Substitutions in a minibinder against a bacterial 4Fe-4S ferredoxin-type domain-containing protein

A tyrosine stands out from one helix of the target, a bacterial 4Fe-4S ferredoxin-type domain-containing protein, with arginines and a lysine on either side. That helix and the loops around it form the site for a 72-residue minibinder. All structures and binding effects described here are predicted by computation, and none has been measured in the laboratory.

Target sequence: MKTVDRREFIKLAAGVGIGSLTPQPLKVLGSAVEQLIGVGERSKKVEYVPKPVTGARFGMVIDLGKCIGCRRCAYACKRENNVPDTISPPYIMVFETESATGGGGHFPSPEMPGKGTTMFYTKLRKDRWYMPVQCNHCDNAPCVQVCPTGASYKDPDGLVLIDYNKCIGCRYCMTACPYNARRFNWWEPHIPSDRINPLVPIRKHGVVEKCTFCVHRTRRGKFTRCVEACPNKARTFGNLNDPNSEVSKLIESERNFRLKVELNTGPRIWYLTRPKEKRMRWYRPLPPFENLRGIRL

Starting binder sequence: MLYDNLTKEEYIELLEELEEIYEDTEYFELPFGFEGKTIEEYVDKLFEKKDIEDLFFIEEVAKDYKMIKKKQ

A model of the two together, with the target as the first chain:
Amino acid sequence: MKTVDRREFIKLAAGVGIGSLTPQPLKVLGSAVEQLIGVGERSKKVEYVPKPVTGARFGMVIDLGKCIGCRRCAYACKRENNVPDTISPPYIMVFETESATGGGGHFPSPEMPGKGTTMFYTKLRKDRWYMPVQCNHCDNAPCVQVCPTGASYKDPDGLVLIDYNKCIGCRYCMTACPYNARRFNWWEPHIPSDRINPLVPIRKHGVVEKCTFCVHRTRRGKFTRCVEACPNKARTFGNLNDPNSEVSKLIESERNFRLKVELNTGPRIWYLTRPKEKRMRWYRPLPPFENLRGIRL
Amino acid sequence: MLYDNLTKEEYIELLEELEEIYEDTEYFELPFGFEGKTIEEYVDKLFEKKDIEDLFFIEEVAKDYKMIKKKQ
Repeated sequence: MKTVDRREFIKLAAGVGIGSLTPQPLKVLGSAVEQLIGVGERSKKVEYVPKPVTGARFGMVIDLGKCIGCRRCAYACKRENNVPDTISPPYIMVFETESATGGGGHFPSPEMPGKGTTMFYTKLRKDRWYMPVQCNHCDNAPCVQVCPTGASYKDPDGLVLIDYNKCIGCRYCMTACPYNARRFNWWEPHIPSDRINPLVPIRKHGVVEKCTFCVHRTRRGKFTRCVEACPNKARTFGNLNDPNSEVSKLIESERNFRLKVELNTGPRIWYLTRPKEKRMRWYRPLPPFENLRGIRL
Repeated sequence: MLYDNLTKEEYIELLEELEEIYEDTEYFELPFGFEGKTIEEYVDKLFEKKDIEDLFFIEEVAKDYKMIKKKQ
């Protein structure tokens, strides 16, 4: 077998499945073809969306006192989830604001930015503060409520996901989301073959996509990529049903708040307001992935 | 292509320009993880280890700072 260009392999598998089979041998041959294609093995890991984790209720805390606005979380998410450059903004939007008021109900939305707030900043400043905004995986998700086909759904472990085979591209979920967390594929997405993450399917033209809380990772006991990528450890992910988890302890902080709670979406991302004096600067790396504390699989 | 294969020299140049933009050396070094290396030593390490994610990060920051044009 030749070396595999993943893009060419995907095209070949699709072509073989469509153009070369008859109805009767297709079922028997389809099983054999799956075994032959499984020699490449990356397609055999098609469990992109594992089963929900029993007893889990996933959530995240973002400590704004530790966020420096570097956007490392946004770019790691973009690479991990095969998000093309034609999707702008990325899944994680990072806002800079001049206001020292920080946090809460006055933080501008992407649609109505407050005074001195932008996501187009070109340098990091100590006298600003930064707030990443992404899908909140809401308990009462308006994006799920408005979806006409049931493509948008909420699983028992708290993840809000999209079945792309059911998405008709109406984009009503984008209008319904108060966090502007959903993206639409206006064009055929392209990811250079040497940069494709084989664990995440590339979405097609005409569907909506979003943050999944890295479902292909977190349901397997790993952190989200945005947590791993944060150089200042501003992000904590875990199981809210485990009272001993770090995420559960952090939401008890007096500094906690959530975005737009008055809309009754039930957001699952908590923020910690900035301490009065300064951000913490130096953190140790995350522990190795195989031993995620607070997530039981 | 959206992710042109830049040379070592091009990555070094991008990081040198980014360093001039950042007002605080700690704010420059922390997101990239220089760990006391010079820019040249850092890029050498990335190429030696084929660290695609960190090379990707340099490119994305450069695009956002309009140092190289984003491909649509």

The tyrosine is Tyr75, and its basic neighbours on the target are Arg71, Arg72, Lys78 and Arg79. In the starting model, the binder's fourth helix lies along this surface, with Phe56, Phe57, Glu60, Val61 and Asp64 gathered around Tyr75. The binder's second helix and the loop before it face the target's Ile68, Cys70 and the loop from Lys123 to Lys126. Each step alters the current lead, the best design so far, and is compared with it.

Step 1. Y27F + E53R. Predicted affinity falls sharply, and the variant cannot be placed reliably on the target. In the starting design, binder Tyr27 rests against the target's Ile68, Leu124 and Lys126, while Glu53, in the fourth helix, forms a salt bridge with target Arg225. Phenylalanine removes only a hydroxyl, whereas arginine puts a positive charge opposite another. Repulsion is the likelier explanation, although this paired change cannot establish it.

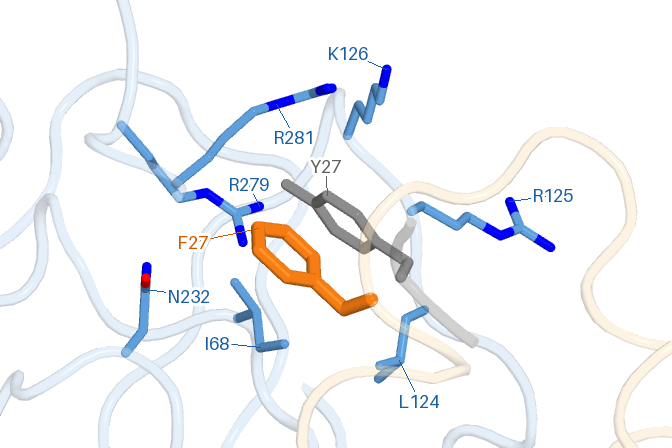
Y27F overlaid on the earlier design's pose near target Ile68, Leu124 and Lys126, with the old side chain in gray, the new one in orange and target residues in blue. The close-ups each come from a single predicted structure, whose polar contacts are dashed; the text goes by what most predictions agree on, which may be fewer bonds.

Step 2. L30M + E60L. The predicted effect is strongly negative, again with no dependable model of the complex. Leu30, in the binder's second helix, normally nestles among the target's Ile68, Pro231 and Asn232. Binder Glu60 lies against target Tyr75 and pairs with Lys78, though it also sits near the like charge of Asp85. The flexible methionine may fit less snugly, and leucine offers no polar partner for the lysine, but the two effects cannot be separated.

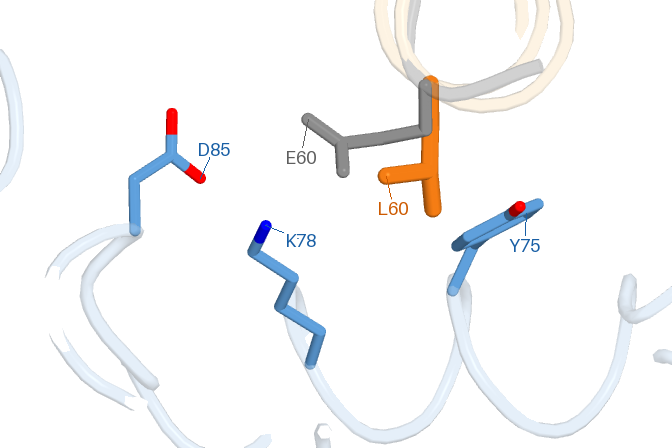
E60L overlaid on the earlier design's pose, with target Tyr75, Lys78 and Asp85.

Step 3. P31M + D54L. This variant is expected to be a stronger binder, and it becomes the current lead. In the second helix, Met31 keeps the proline's contact with target Cys70 and its backbone hydrogen bond to Arg72, and reaches Leu124 in place of Ile68. In the fourth helix, Leu54 trades the aspartate's salt bridge with Arg72 for nonpolar contact with the same residue. As the binder resettles, its Glu53 meets target Ala76, its Val61 leaves Tyr75, and its Glu60 no longer lies against Lys78, though their salt bridge persists. The pair may work by covering more nonpolar surface, which an arginine offers along its stem, but neither substitution can be credited alone.

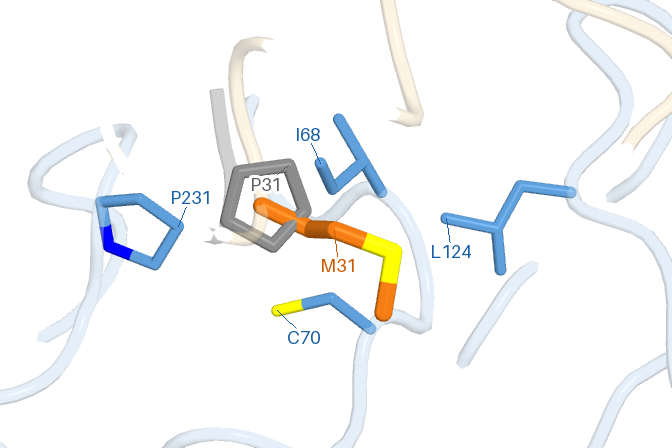
P31M with target Ile68, Cys70, Leu124 and Pro231.

Step 4. Y27D. Predicted affinity is essentially unchanged, so the lead stands. The binder shifts, and Asp27 keeps the tyrosine's contact with target Leu124 while giving up Ile68 and Lys126. In exchange it forms salt bridges with the target's Arg279 and Arg281. The new charge pairing plausibly makes up for the lost aromatic surface.

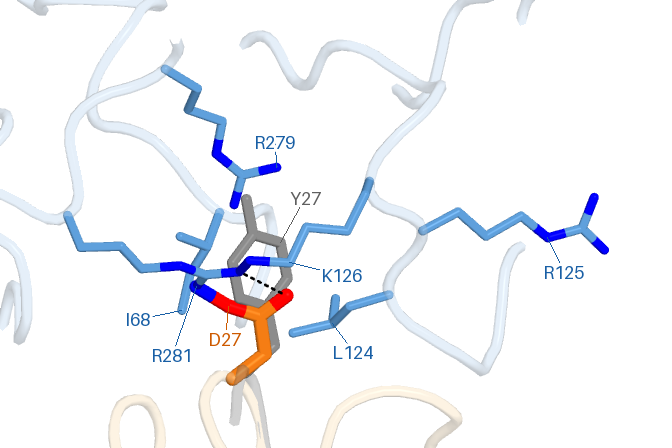
Y27D with target Ile68, Leu124, Lys126, Arg279 and Arg281.

Step 5. M31Q + F56Q. The pair is predicted to be harmful and is not kept. Gln31 stays against target Cys70 and Leu124, but its hydrogen bond is now to the Cys70 backbone, and the one to Arg72 is gone. Binder Phe56 had spanned the target's Tyr75, Lys78, Arg79 and Arg195, whereas Gln56 only hydrogen-bonds to Arg79 and touches Arg195. In the altered pose, binder Glu53 gains contact with Arg79, but the Leu54 contact with Arg72 and the Glu60 salt bridge with Lys78 disappear, and the binder's own Ile68 leaves target Thr122. The new hydrogen bonds apparently do not repay these losses.

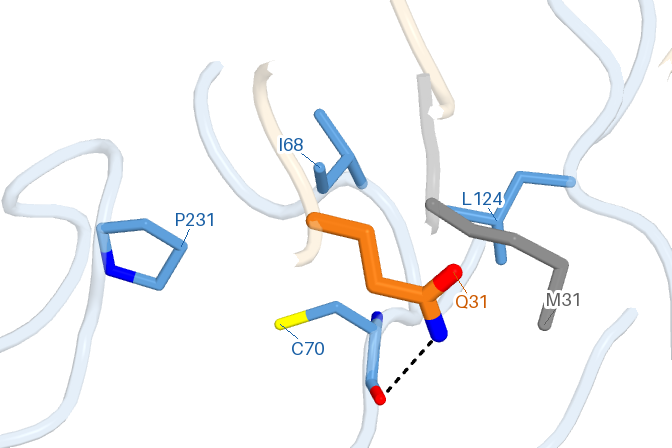
M31Q with target Ile68, Cys70, Leu124 and Pro231.

Step 6. E60S. This substitution is predicted to be harmless but brings no gain, and Glu60 stays. Serine still touches target Tyr75, yet has neither the salt bridge with Lys78 nor a negative charge near Asp85. Binder Phe56 also slips away from target Arg195. Losing an attraction and a repulsion together may leave the balance about even.

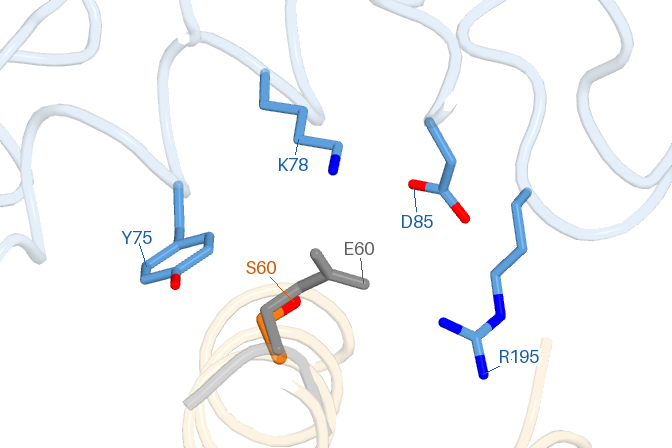
E60S with target Tyr75, Lys78, Asp85 and Arg195.

Step 7. D24F. Predicted affinity falls, and the lead keeps its aspartate. Asp24, in the loop before the binder's second helix, lies against target Lys126 and forms a salt bridge with it. Phenylalanine finds no lasting partner, although the repositioned binder brings Val61 back to target Tyr75. The likely cost is a lost charge pair with nothing nearby for the ring to cover.

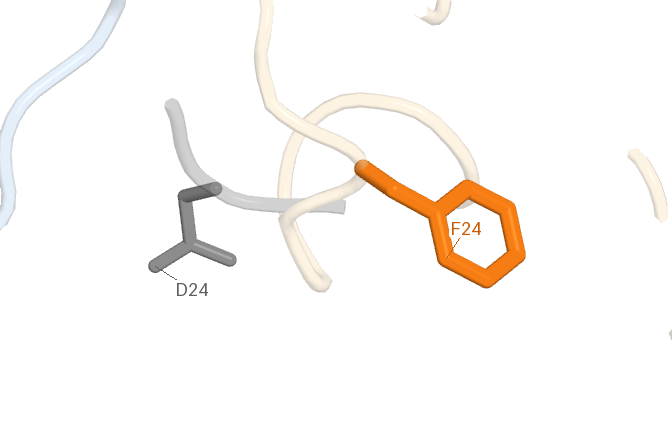
D24F with the old binder overlaid on the new pose and no target residue near enough to be drawn.

Step 8. F57L. The variant is expected to be a weaker binder and is set aside. Leucine touches the same target residues as the phenylalanine, Arg72 and Tyr75, but the interface rearranges around it. Binder Met31 gains contact with Arg72, Val61 meets Tyr75, and Tyr65 hydrogen-bonds to the Thr122 backbone. Meanwhile binder Glu53, Leu54 and Phe56 part from Ala76, Arg72 and Tyr75, respectively. A flat ring between an arginine and a tyrosine may seat this end of the fourth helix better than a smaller, branched side chain.

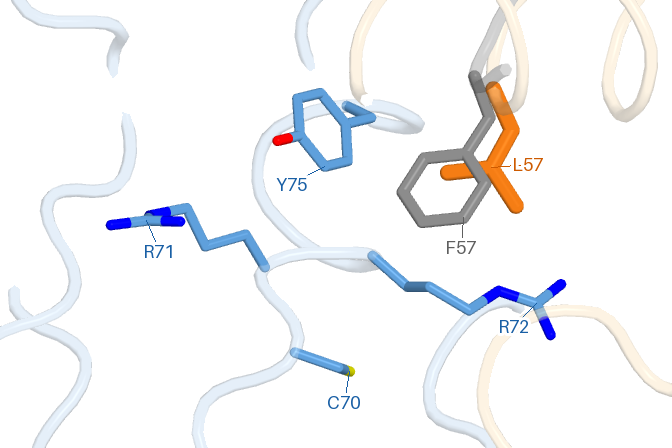
F57L with target Cys70, Arg71, Arg72 and Tyr75.

Step 9. E23G. The predicted effect is neutral, and the lead is unchanged. In the current lead, this binder loop glutamate touches target Lys123 and forms a salt bridge with Arg125. Glycine keeps neither contact, while a shift in position brings binder Tyr3 against target Arg195. The salt bridge may be worth little, or the new contact may offset its loss.

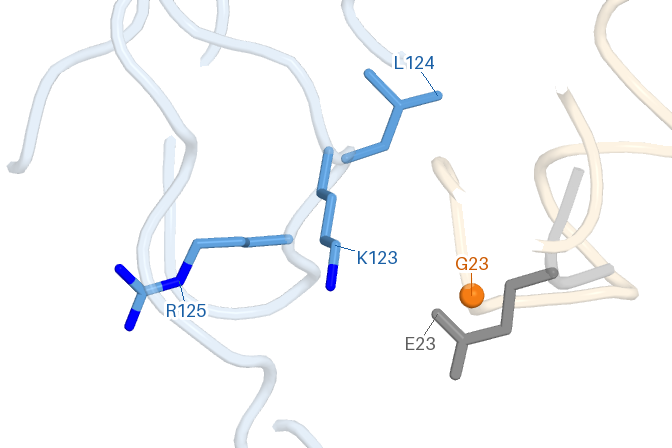
E23G with target Lys123, Leu124 and Arg125.

Step 10. Y27F + F32V. Together these substitutions are predicted to be harmful, and neither is retained. The binder moves, but Phe27 meets the target's Ile68, Leu124 and Lys126 just as the tyrosine does. Binder residue 32, also in the second helix, only grazes target Arg72 as either phenylalanine or valine. The contacts do not explain the result. Valine might support the binder's own fold less well, but the missing hydroxyl cannot be ruled out.

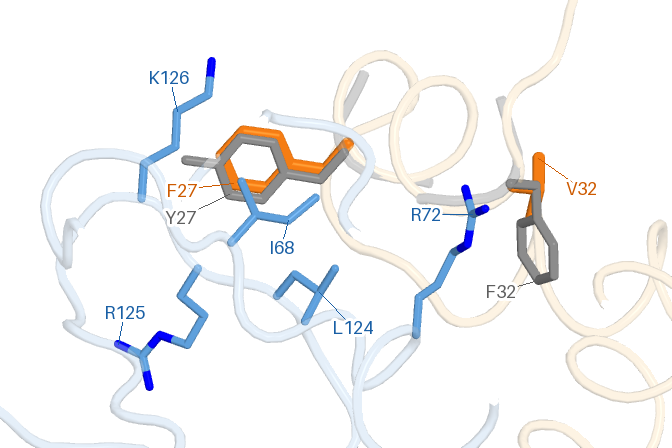
Y27F + F32V with target Ile68, Arg72, Leu124 and Lys126.

Step 11. Y3T + Y22E. Predicted affinity holds about level, so both tyrosines remain. Residue 3, near the binder's N-terminus, has no persistent target contact before or after. Tyr22, in a binder loop, lies against target Lys123 and Leu124. Glutamate stays against Lys123 and hydrogen-bonds to the Leu124 backbone, while binder Ile68 moves off target Thr122. The polar contact appears to be a fair exchange for the ring.

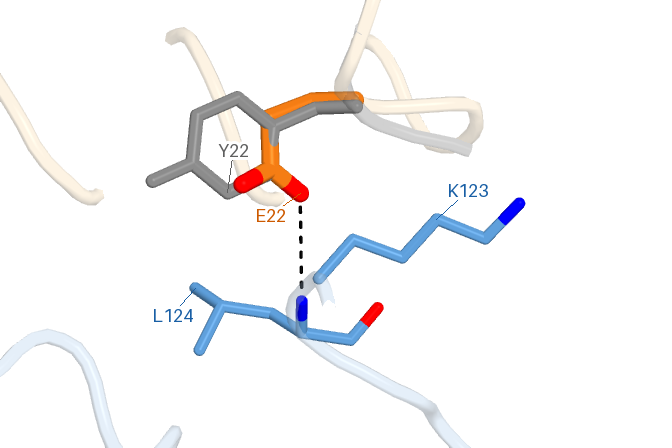
Y22E beside target Lys123 and Leu124, with the old binder overlaid on the new pose.

Step 12. E60Q. The substitution is predicted to be helpful and joins P31M + D54L in the current lead. Glutamine keeps the contact with target Tyr75, lies along Lys78 and hydrogen-bonds to it in place of the salt bridge. It also carries no charge to oppose target Asp85. As in step 6, the binder adjusts and its Phe56 leaves Arg195. The comparison with serine suggests why this works: both remove the repulsion, but only glutamine is long enough to keep hold of the lysine.

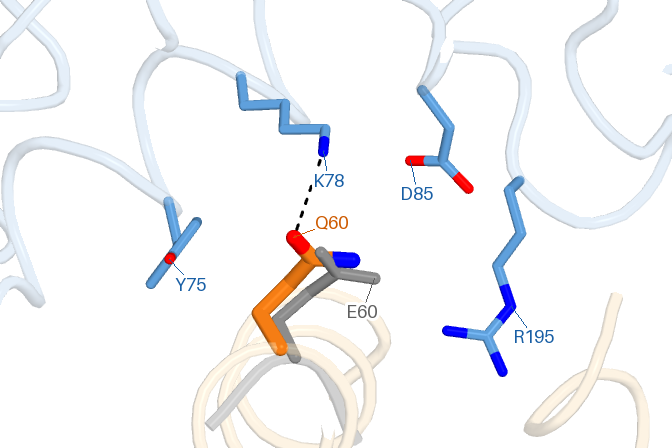
E60Q with target Tyr75, Lys78, Asp85 and Arg195.

Step 13. E35D. The variant is expected to bind about as well as the current lead, which stays in place. Residue 35 sits in a binder loop and makes no sustained contact with the target in either form. Shortening the side chain while keeping its charge leaves the modelled interface as it was.

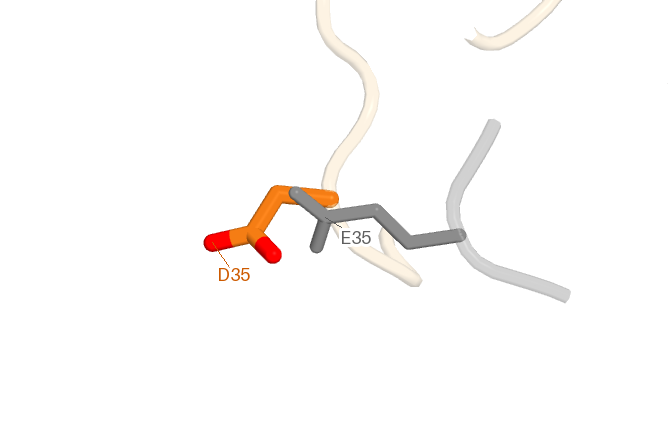
E35D, with no target residue near enough to be drawn.

Step 14. F56L. The predicted effect is negative, and Phe56 is retained. The phenylalanine covers the target's Tyr75, Lys78 and Arg79, whereas leucine reaches only Tyr75. The binder shifts and loses polar contacts along its fourth helix: the Glu59 salt bridge with target Arg195, and the hydrogen bonds from Gln60 to Lys78 and from Asp64 to Tyr75. The broad ring probably holds the helix where these can form, which also fits the result with glutamine in step 5.

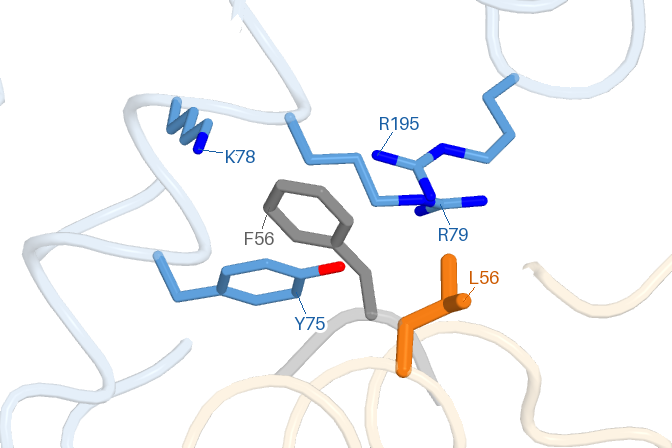
F56L with target Tyr75, Lys78, Arg79 and Arg195.

The best design overall comes from step 12 and carries P31M + D54L + E60Q. Its interface is modelled with confidence, and its predicted affinity is far above that of the starting design.

Final binder sequence: MLYDNLTKEEYIELLEELEEIYEDTEYFELMFGFEGKTIEEYVDKLFEKKDIELLFFIEQVAKDYKMIKKKQ

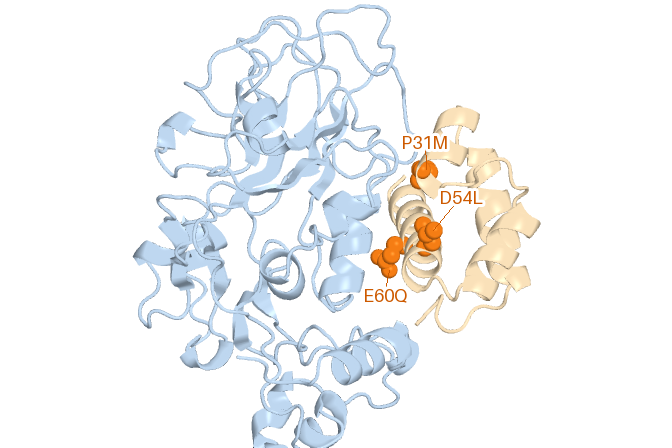
The whole final complex, with the target in pale blue, the binder in pale orange and the side chains that differ from the start as orange spheres.

Against this target, the predictions favor aromatic rings at binder positions 56 and 57, lying against Tyr75 and the basic side chains around it. Leucine is a poorer choice at either. At binder position 60 they favor a long, neutral, polar side chain that reaches target Lys78 without repelling Asp85. Methionine at 31 and leucine at 54 are favored as a pair, near target Cys70 and Arg72.

The predictions also favor aspartate over a large hydrophobic residue at binder position 24, opposite target Lys126. Binder Leu30, Phe32 and Glu53 are prudent to keep, and a positive charge facing target Arg225 is best avoided, though these points rest only on paired substitutions. Binder positions 3, 22, 23 and 35 tolerate the changes tried, and position 27 accepts tyrosine or aspartate. Although the site is rich in positive charge, the predictions do not favor an acid at every turn: they reserve its centre for aromatic, nonpolar and neutral polar side chains, with salt bridges around them.